Researcher: The target is a thioredoxin family protein from Thermoproteota: MARAIKLVLVTAKHLPQHRYFEKLAKELSSKLGVDLEIREEDYEFLSNYGQKDEFGMAWAPQLFVVLEDGSVKIVLSQLPIDATTLKIDLEKAKAEALENLKKLGVSIAE

The starting design is an 88-residue minibinder: MLTPAEQRQKMMLVHNKLHTLQAELQMAAADEEKNDAPMDAVRALAKQYEDDPELKPMIEKFLPEMEEAAEKFAEARKRIEARERGGR

The two are predicted to dock like this:
């Protein structure tokens, strides 16, 4: 059983995904009842906790949850695109984030 | 001469720029605006770092993937426009 104590969004305002991640992070923060911490260009945090590619390097933005046991887990690292419209699918992004939280054992009460 | 930490930071910044350009290309896929800027920028990075043994292979991984994506997005946009209604 894992209790979330806060969300952490590592991002930067110049990134094209920033507004989408920020909106999602605020919605999830409200739904979980936890604070949202925004870290501007915190590459060390990304290197320590972020999803990485074949070069062993993470990217921004990424959204994380800090659990009561002190662990930091990825909630969302990419934004899905609707293949039919070629637009960002925020509802799918939200669903993926919630599924990841559920897999971590985080309770998502209404 | 860059220290190892400064070189690692440069690699992280360029790596994040590559992901940003890839995202910009993807976001342009649905819009009719003629915007080759993400492709021009990644090609400029490839030229800028063509002699950097760590950054060159990284950029060369992104460039052909972005070129392929740009072609697929252009084709998909044509199908969407034909099916729903013209662009602007």
């Amino acid at each position: 059983m894992a209790r979330a104590i806060k969300l952490v969004l590592v991002t930067a305002k110049h990134l094209p995904q920033h507004r989408y991640f920020e909106k999602l992070a605020k919605e999830l923060s409200s739904k979980l009842g936890v604070d949202l911490e925004i870290r501007e260009e915190d590459y060390e945090f990304l290197s320590n906790y972020g999803q990485k590619d074949e070069f062993g390097m993470a990217w921004a933005p990424q959204l994380f949850v800090v659990l009561e046991d002190g662990s930091v887990k990825i909630v969302l690292s990419q934004l899905p695109i609707d293949a039919t419209t070629l637009k960002i699918d925020l509802e799918k992004a939200k669903a993926e984030a919630l599924e990841n939280l559920k897999k971590l054992g985080v309770s998502i009460a209404e | 001469m860059l220290t190892p930490a400064e070189q690692r930071q440069k690699m992280m910044l360029v790596h994040n720029k590559l992901h940003t350009l890839q995202a910009e290309l993807q976001m342009a896929a649905a819009d009719e605006e003629k915007n080759d800027a993400p492709m021009d920028a990644v090609r400029a990075l490839a030229k800028q770092y063509e002699d950097d043994p760590e950054l060159k292979p990284m950029i060369e991984k992104f460039l052909p993937e972005m070129e392929e994506a740009a072609e697929k997005f252009a084709e998909a946009r044509k199908r969407i426009e034909a099916r729903e209604r013209g662009g602007r």

Where do they meet?

Modeller: Every structure here is a computed model, and every binding outcome is a prediction from those models, not a measurement. Binder helix 1 lies across the site, running from target Y43, D53 and M57, past W59 and A60, to P16, Q17 and the loop containing L86 to I88. Binder helix 3 adds contacts with target E54, F55 and L86.

Researcher: In the model, does the binder edit M27V tighten or loosen the complex?

Modeller: It loosens the modelled complex, so the starting design remains the current lead. Binder M27, on helix 1, reaches target P16, Q17, Y20 and I88, whereas the shorter valine reaches only P16. Binder H15 and N16 also lose their hydrogen bonds to the target backbone. In this setting, the lost contacts probably go uncompensated.

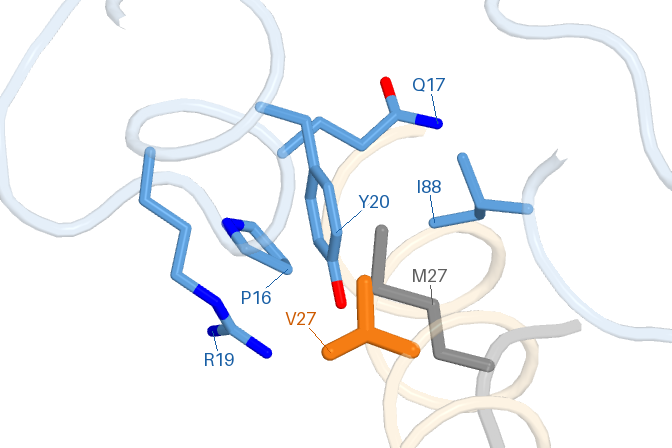
M27V beside target P16, Q17, Y20 and I88, with the old side chain gray, the new one orange and target residues blue. Each close-up shows one of several predicted models, with close polar atoms joined by dashes; the description keeps to bonds found in a majority of the models.

Researcher: Does M12E/A23Q/M27V reduce the binder's predicted hold on the target?

Modeller: No, the predicted hold becomes firmer, and this design becomes the current lead. All three edits are on helix 1. Binder A23 only rested against target Q17, while Q23 also meets P16 and hydrogen-bonds to the backbone of Q17 and A60. Binder E12 keeps target M57 but gives up Y43, and V27 touches target P16 and Y20. Elsewhere, binder Q26 gains a hydrogen bond to target Q17 and binder E32 a salt bridge to target K87, though binder H15 and N16 again lose their backbone bonds. The glutamine may offset the valine's cost, but this design cannot separate its effect from that of M12E.

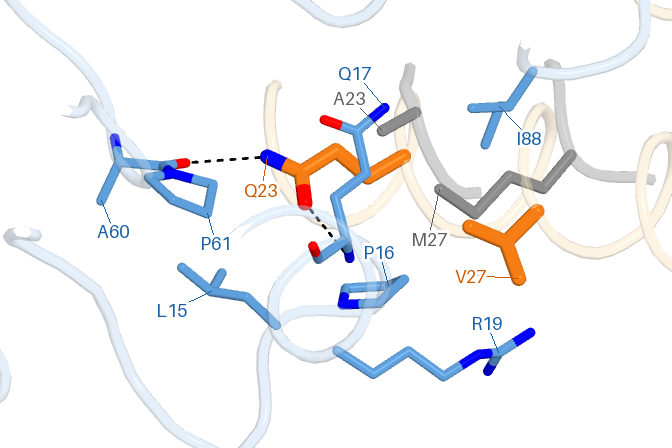
M27V and A23Q near target P16, Q17, A60 and I88.

Researcher: Is the M58S variant predicted to bind worse than the current lead?

Modeller: Yes, it is predicted to be worse, so methionine stays. From helix 3, binder M58 lies against target F55 and M57, while serine retains only F55. A small polar side chain is probably a poor cover for this hydrophobic patch. Helix 1 contacts shift too, with binder H19 gaining a hydrogen bond to target D53 and binder Q23 losing its bond to target Q17.

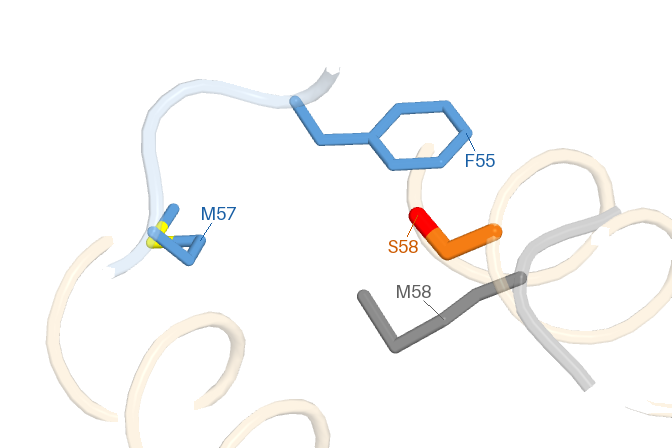
M58S next to target F55 and M57.

Researcher: Give me a call on E24L/A29G: keep, cut, or indifferent?

Modeller: Indifferent; predicted binding is flat, and neither edit carries forward. At binder position 24 on helix 1, leucine touches target P16 just as glutamate does. Position 29 only grazes target L86, whether alanine or glycine. Binder T20 slips away from target L15 with no evident net cost.

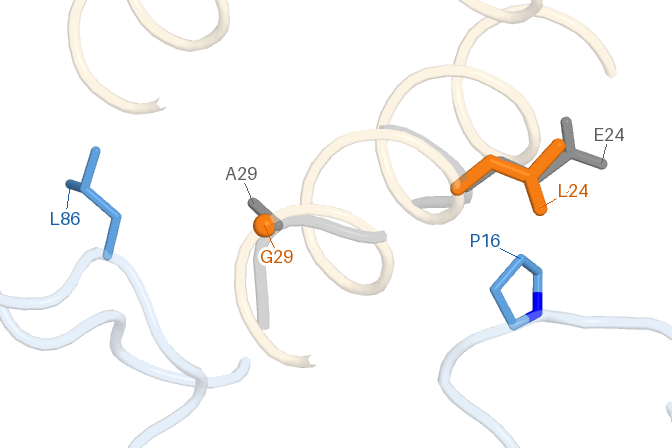
E24L and A29G with target P16 and L86.

Researcher: Does N16R tighten or loosen the modelled complex?

Modeller: It tightens the modelled complex, and R16 joins the current lead. Binder N16, on helix 1, only skims target Y43 and A58 in the previous lead, whereas arginine settles against Y43. Its long chain and flat, positively charged tip suit an aromatic ring, which plausibly explains the gain.

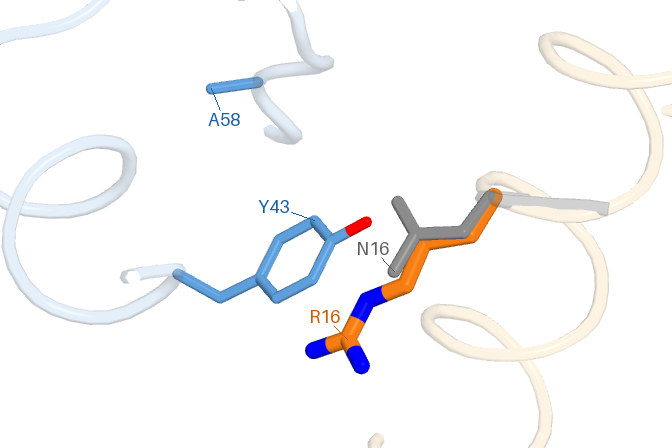
N16R beside target Y43 and A58.

Researcher: Does M58F weaken the computed hold?

Modeller: Yes, the computed hold is greatly reduced, and the edit is dropped. Phenylalanine touches target F55 and M57 as methionine does, and binder I80 even gains a contact with target T85, so the contacts don't explain the loss. A rigid, bulky ring may fit badly where a flexible chain can adapt.

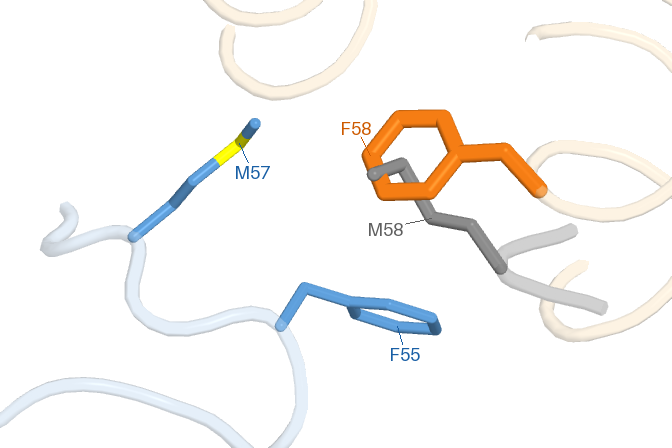
M58F alongside target F55 and M57.

Researcher: Is Q23L expected to bind worse than the current lead?

Modeller: Yes, its expected binding is worse, so glutamine stays. Leucine preserves the packing against target P16 and Q17, but it has no amide to hydrogen-bond with the backbone of target Q17 and A60. Because this edit comes alone, it is good evidence that those bonds matter.

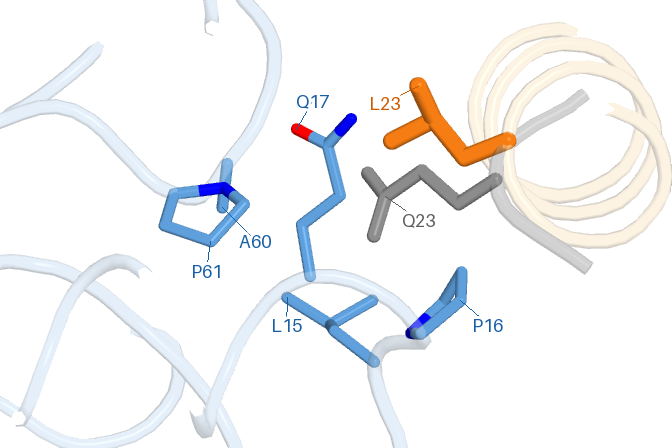
Q23L among target P16, Q17 and A60.

Researcher: Keep, cut, or indifferent on M58I/K61E?

Modeller: Indifferent; modelled binding is about level, and the current lead stands. On helix 3, binder I58 keeps target F55 but loses M57. Binder E61 lies against target E54 and F55 as lysine does, but brings a negative charge close to that of E54. Meanwhile, the backbone of binder A30 gains a hydrogen bond to target K87. These changes may cancel, or each may matter little.

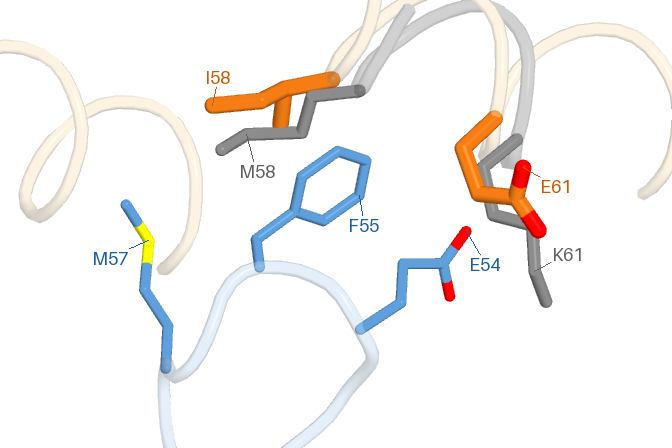
M58I and K61E near target E54, F55 and M57.

Researcher: In the model, is the complex tighter or looser with R8E/H19L/Q23F?

Modeller: It is predicted to be far looser, and the edits are discarded. In the current lead, these helix 1 residues all touch the target: binder R8 meets target M57, binder H19 meets target W59, and binder Q23 bonds to the target backbone. The variant cannot be placed reliably on the target, so its contacts are unknown. Phenylalanine cannot make glutamine's hydrogen bonds, but the blame can't be pinned on any one edit.

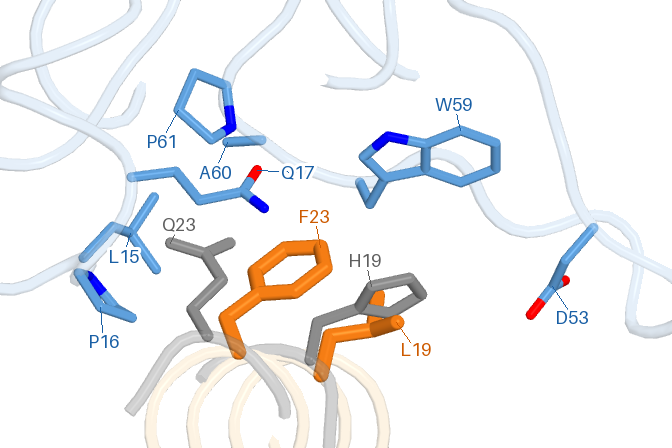
Q23F and H19L with target P16, Q17, D53, W59 and A60.

Researcher: Does K34E/P64V reduce how well the binder is predicted to hold on?

Modeller: No, the predicted hold is firmer, and both edits enter the current lead. Neither binder position 34, in a loop, nor position 64, in helix 3, makes a lasting target contact before or after. The backbone of binder A30 gains a hydrogen bond to target K87, but that also appears with M58I/K61E without a net benefit. Removing a proline might steady helix 3, and the charge reversal might settle the loop, though neither idea is tested separately.

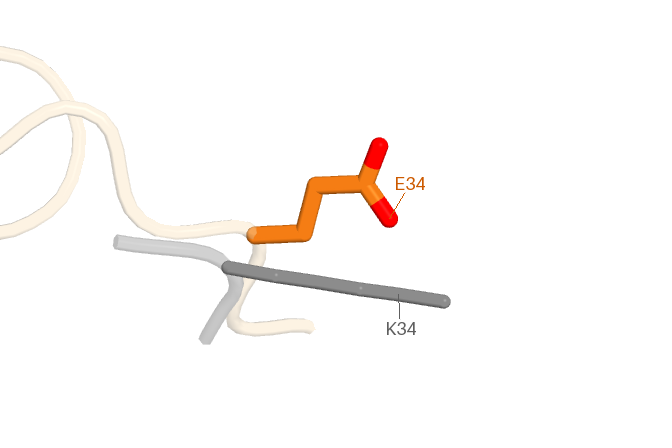
K34E on the binder, with no target residue near enough to draw.

Researcher: Is R16M/Q23M a worse binder than the current lead in the model?

Modeller: Yes, it is modelled as worse, and neither edit is kept. Binder M16 retains target Y43 and adds W59. Binder M23 still lies against target P16 and Q17 but loses the backbone hydrogen bonds, and binder T20 loses target L15. The resemblance to Q23L points toward the missing bonds, although losing the arginine could contribute.

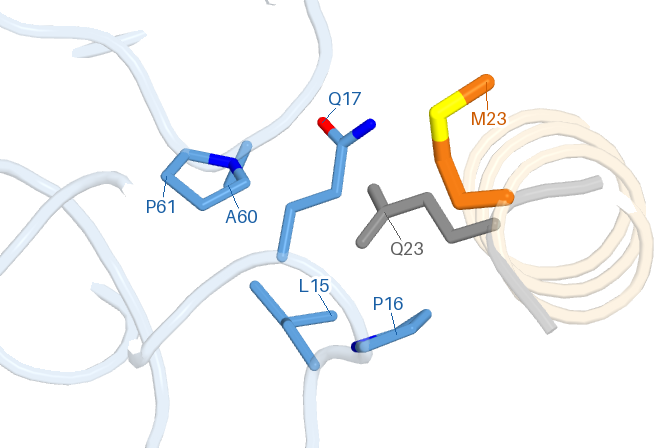
Q23M beside target P16, Q17 and A60.

Researcher: What is the call on H19M/A37G/I59A: keep, cut, or indifferent?

Modeller: Indifferent; computed binding hardly moves, so the current lead is unchanged. Methionine at binder position 19 rests on target W59 as histidine does, suggesting that this contact doesn't require a ring. Binder positions 37, in helix 2, and 59, in helix 3, have no persistent target contact in either form.

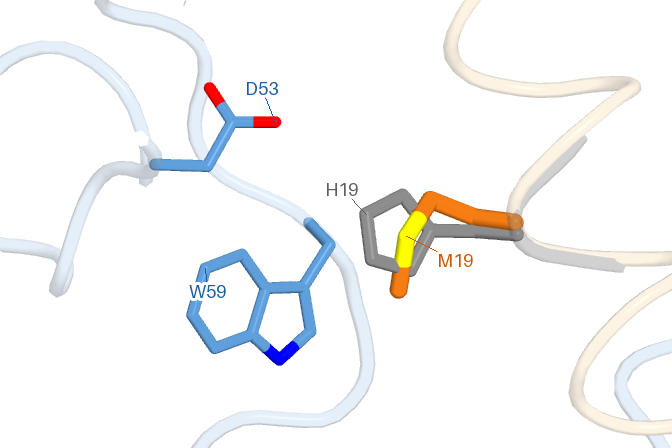
H19M next to target D53 and W59.

Researcher: Does H15V/E24Y tighten or loosen the predicted complex?

Modeller: It loosens the predicted complex, so both edits are left behind. Binder H15, on helix 1, hydrogen-bonds to target D53 and nestles against D53 and M57, while valine keeps only M57. Binder Y24 retains target P16 and adds a hydrogen bond to the backbone of target H14. Binder H19 picks up a bond to target D53, but binder Q23 loses its bond to target Q17. The new bonds apparently don't repay the losses, though the two edits can't be judged separately.

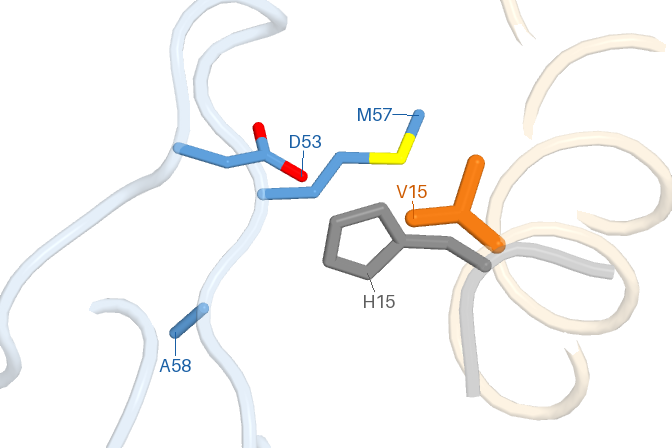
H15V near target D53, M57 and A58.

Researcher: Does A37G alone reduce the modelled hold?

Modeller: No, the modelled hold is essentially unaffected, and alanine stays. Neither side chain at this helix 2 position engages the target steadily. Elsewhere, binder R79 gains a hydrogen bond to the backbone of target T84 and binder E32 packs closer to target K87, while binder A30 loses its bond to K87. The exchange seems roughly even.

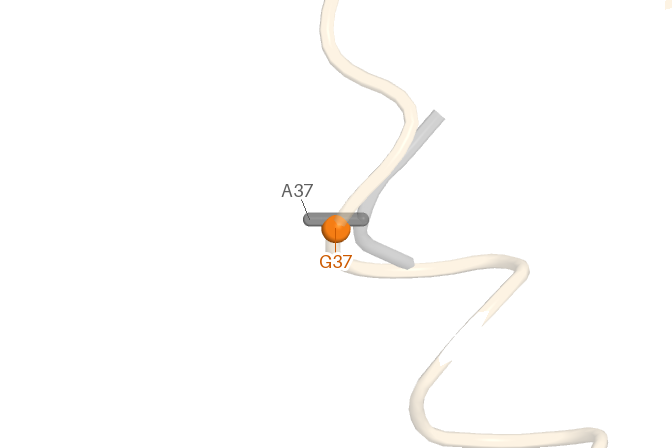
A37G on the binder, with no target residue within drawing range.

Researcher: Is V27L/M58L predicted to bind worse than the current lead?

Modeller: Yes, the prediction is worse, so binder V27 and M58 remain. Binder L27 touches target P16 and binder L58 touches target F55 and M57, the same partners as before. However, the salt bridges from binder D31 to target R19 and from binder E32 to target K87 disappear. The altered shapes may nudge the end of helix 1 out of position, and either edit could be responsible.

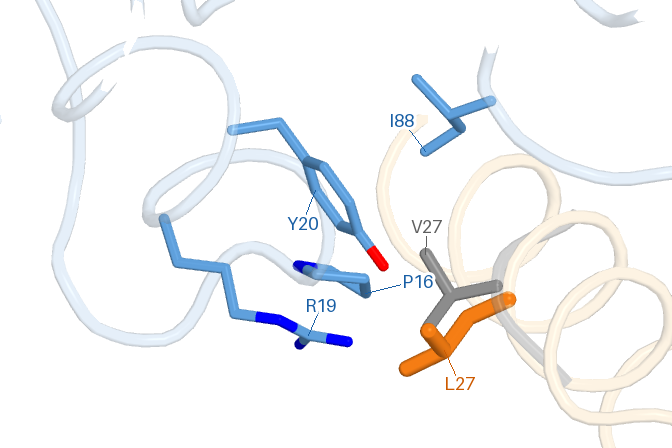
V27L among target P16, R19, Y20 and I88.

Researcher: Give me a call on E50M: keep, cut, or indifferent?

Modeller: Indifferent; expected binding is flat, and the edit isn't adopted. Binder position 50 lies in a loop with no stable target contact as either glutamate or methionine, so its charge probably matters little to the interface.

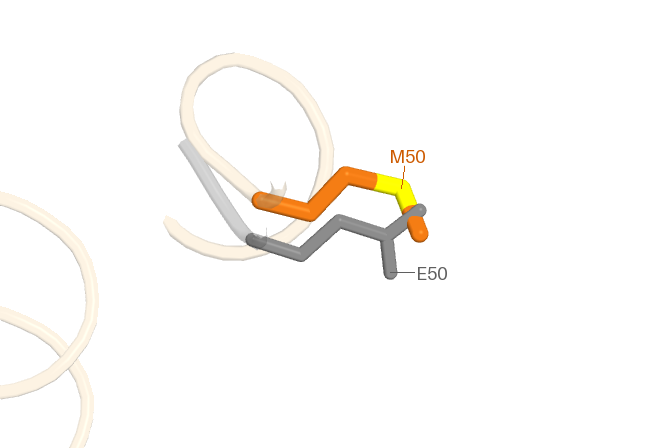
E50M on the binder, with no target residue close enough to show.

Researcher: Does A5G tighten or loosen the computed complex?

Modeller: Neither; computed binding is about the same, and alanine is retained. Binder position 5 sits near the start of helix 1 and has no sustained target contact either way. Glycine tends to destabilize helices, but no such cost shows here.

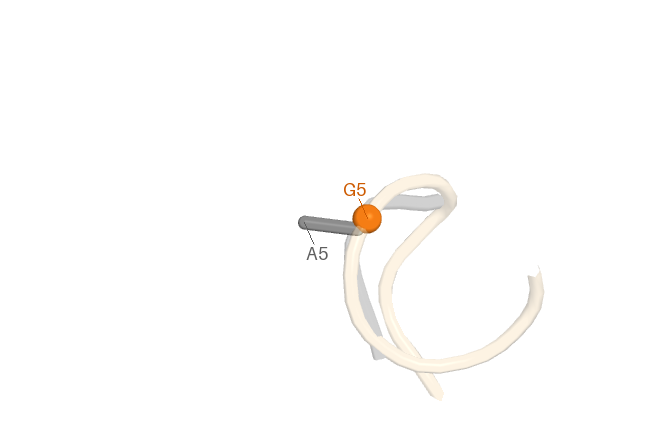
A5G on the binder, with no target residue near enough to appear.

Researcher: Which design comes out best overall?

Modeller: The one carrying M12E/N16R/A23Q/M27V/K34E/P64V. It is predicted to bind far better than the starting design, and its interface is modelled with confidence. Its sequence is: MLTPAEQRQKMELVHRKLHTLQQELQVAAADEEENDAPMDAVRALAKQYEDDPELKPMIEKFLVEMEEAAEKFAEARKRIEARERGGR

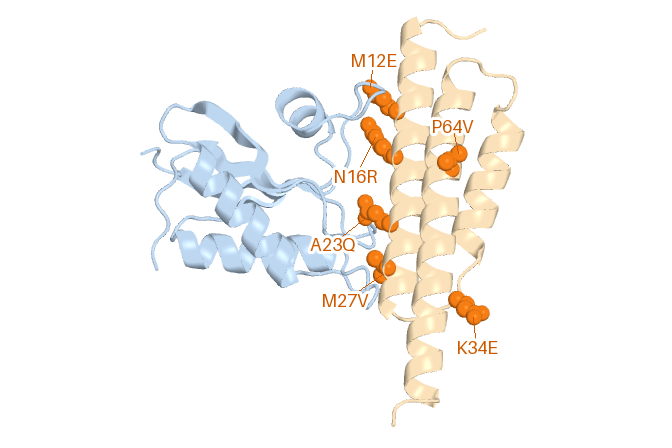
The whole final complex, with the target pale blue, the binder pale orange and side chains that differ from the start as orange spheres.

Researcher: What does this target want from a binder?

Modeller: The predictions favor a helix 1 that combines packing with well-placed polar groups. The clearest preferences are glutamine at binder position 23, bonding to the backbone of target Q17 and A60, and arginine at 16, lying against target Y43. With less direct evidence, they favor histidine at 15 for target D53, and acidic residues at 31 and 32 for target R19 and K87. Position 19 appears to accept histidine or methionine against target W59. Valine at 27 covers target P16, but is favored only in the company of M12E/A23Q.

On helix 3, the predictions favor methionine at 58 against target F55 and M57, with isoleucine tolerated alongside K61E. They also favor the K34E/P64V pair, though neither residue steadily touches the target. They disfavor serine and especially phenylalanine at 58, the paired leucines at 27 and 58, and any of the tried hydrophobic replacements at 23, where packing alone does not appear to replace hydrogen bonds to the target backbone.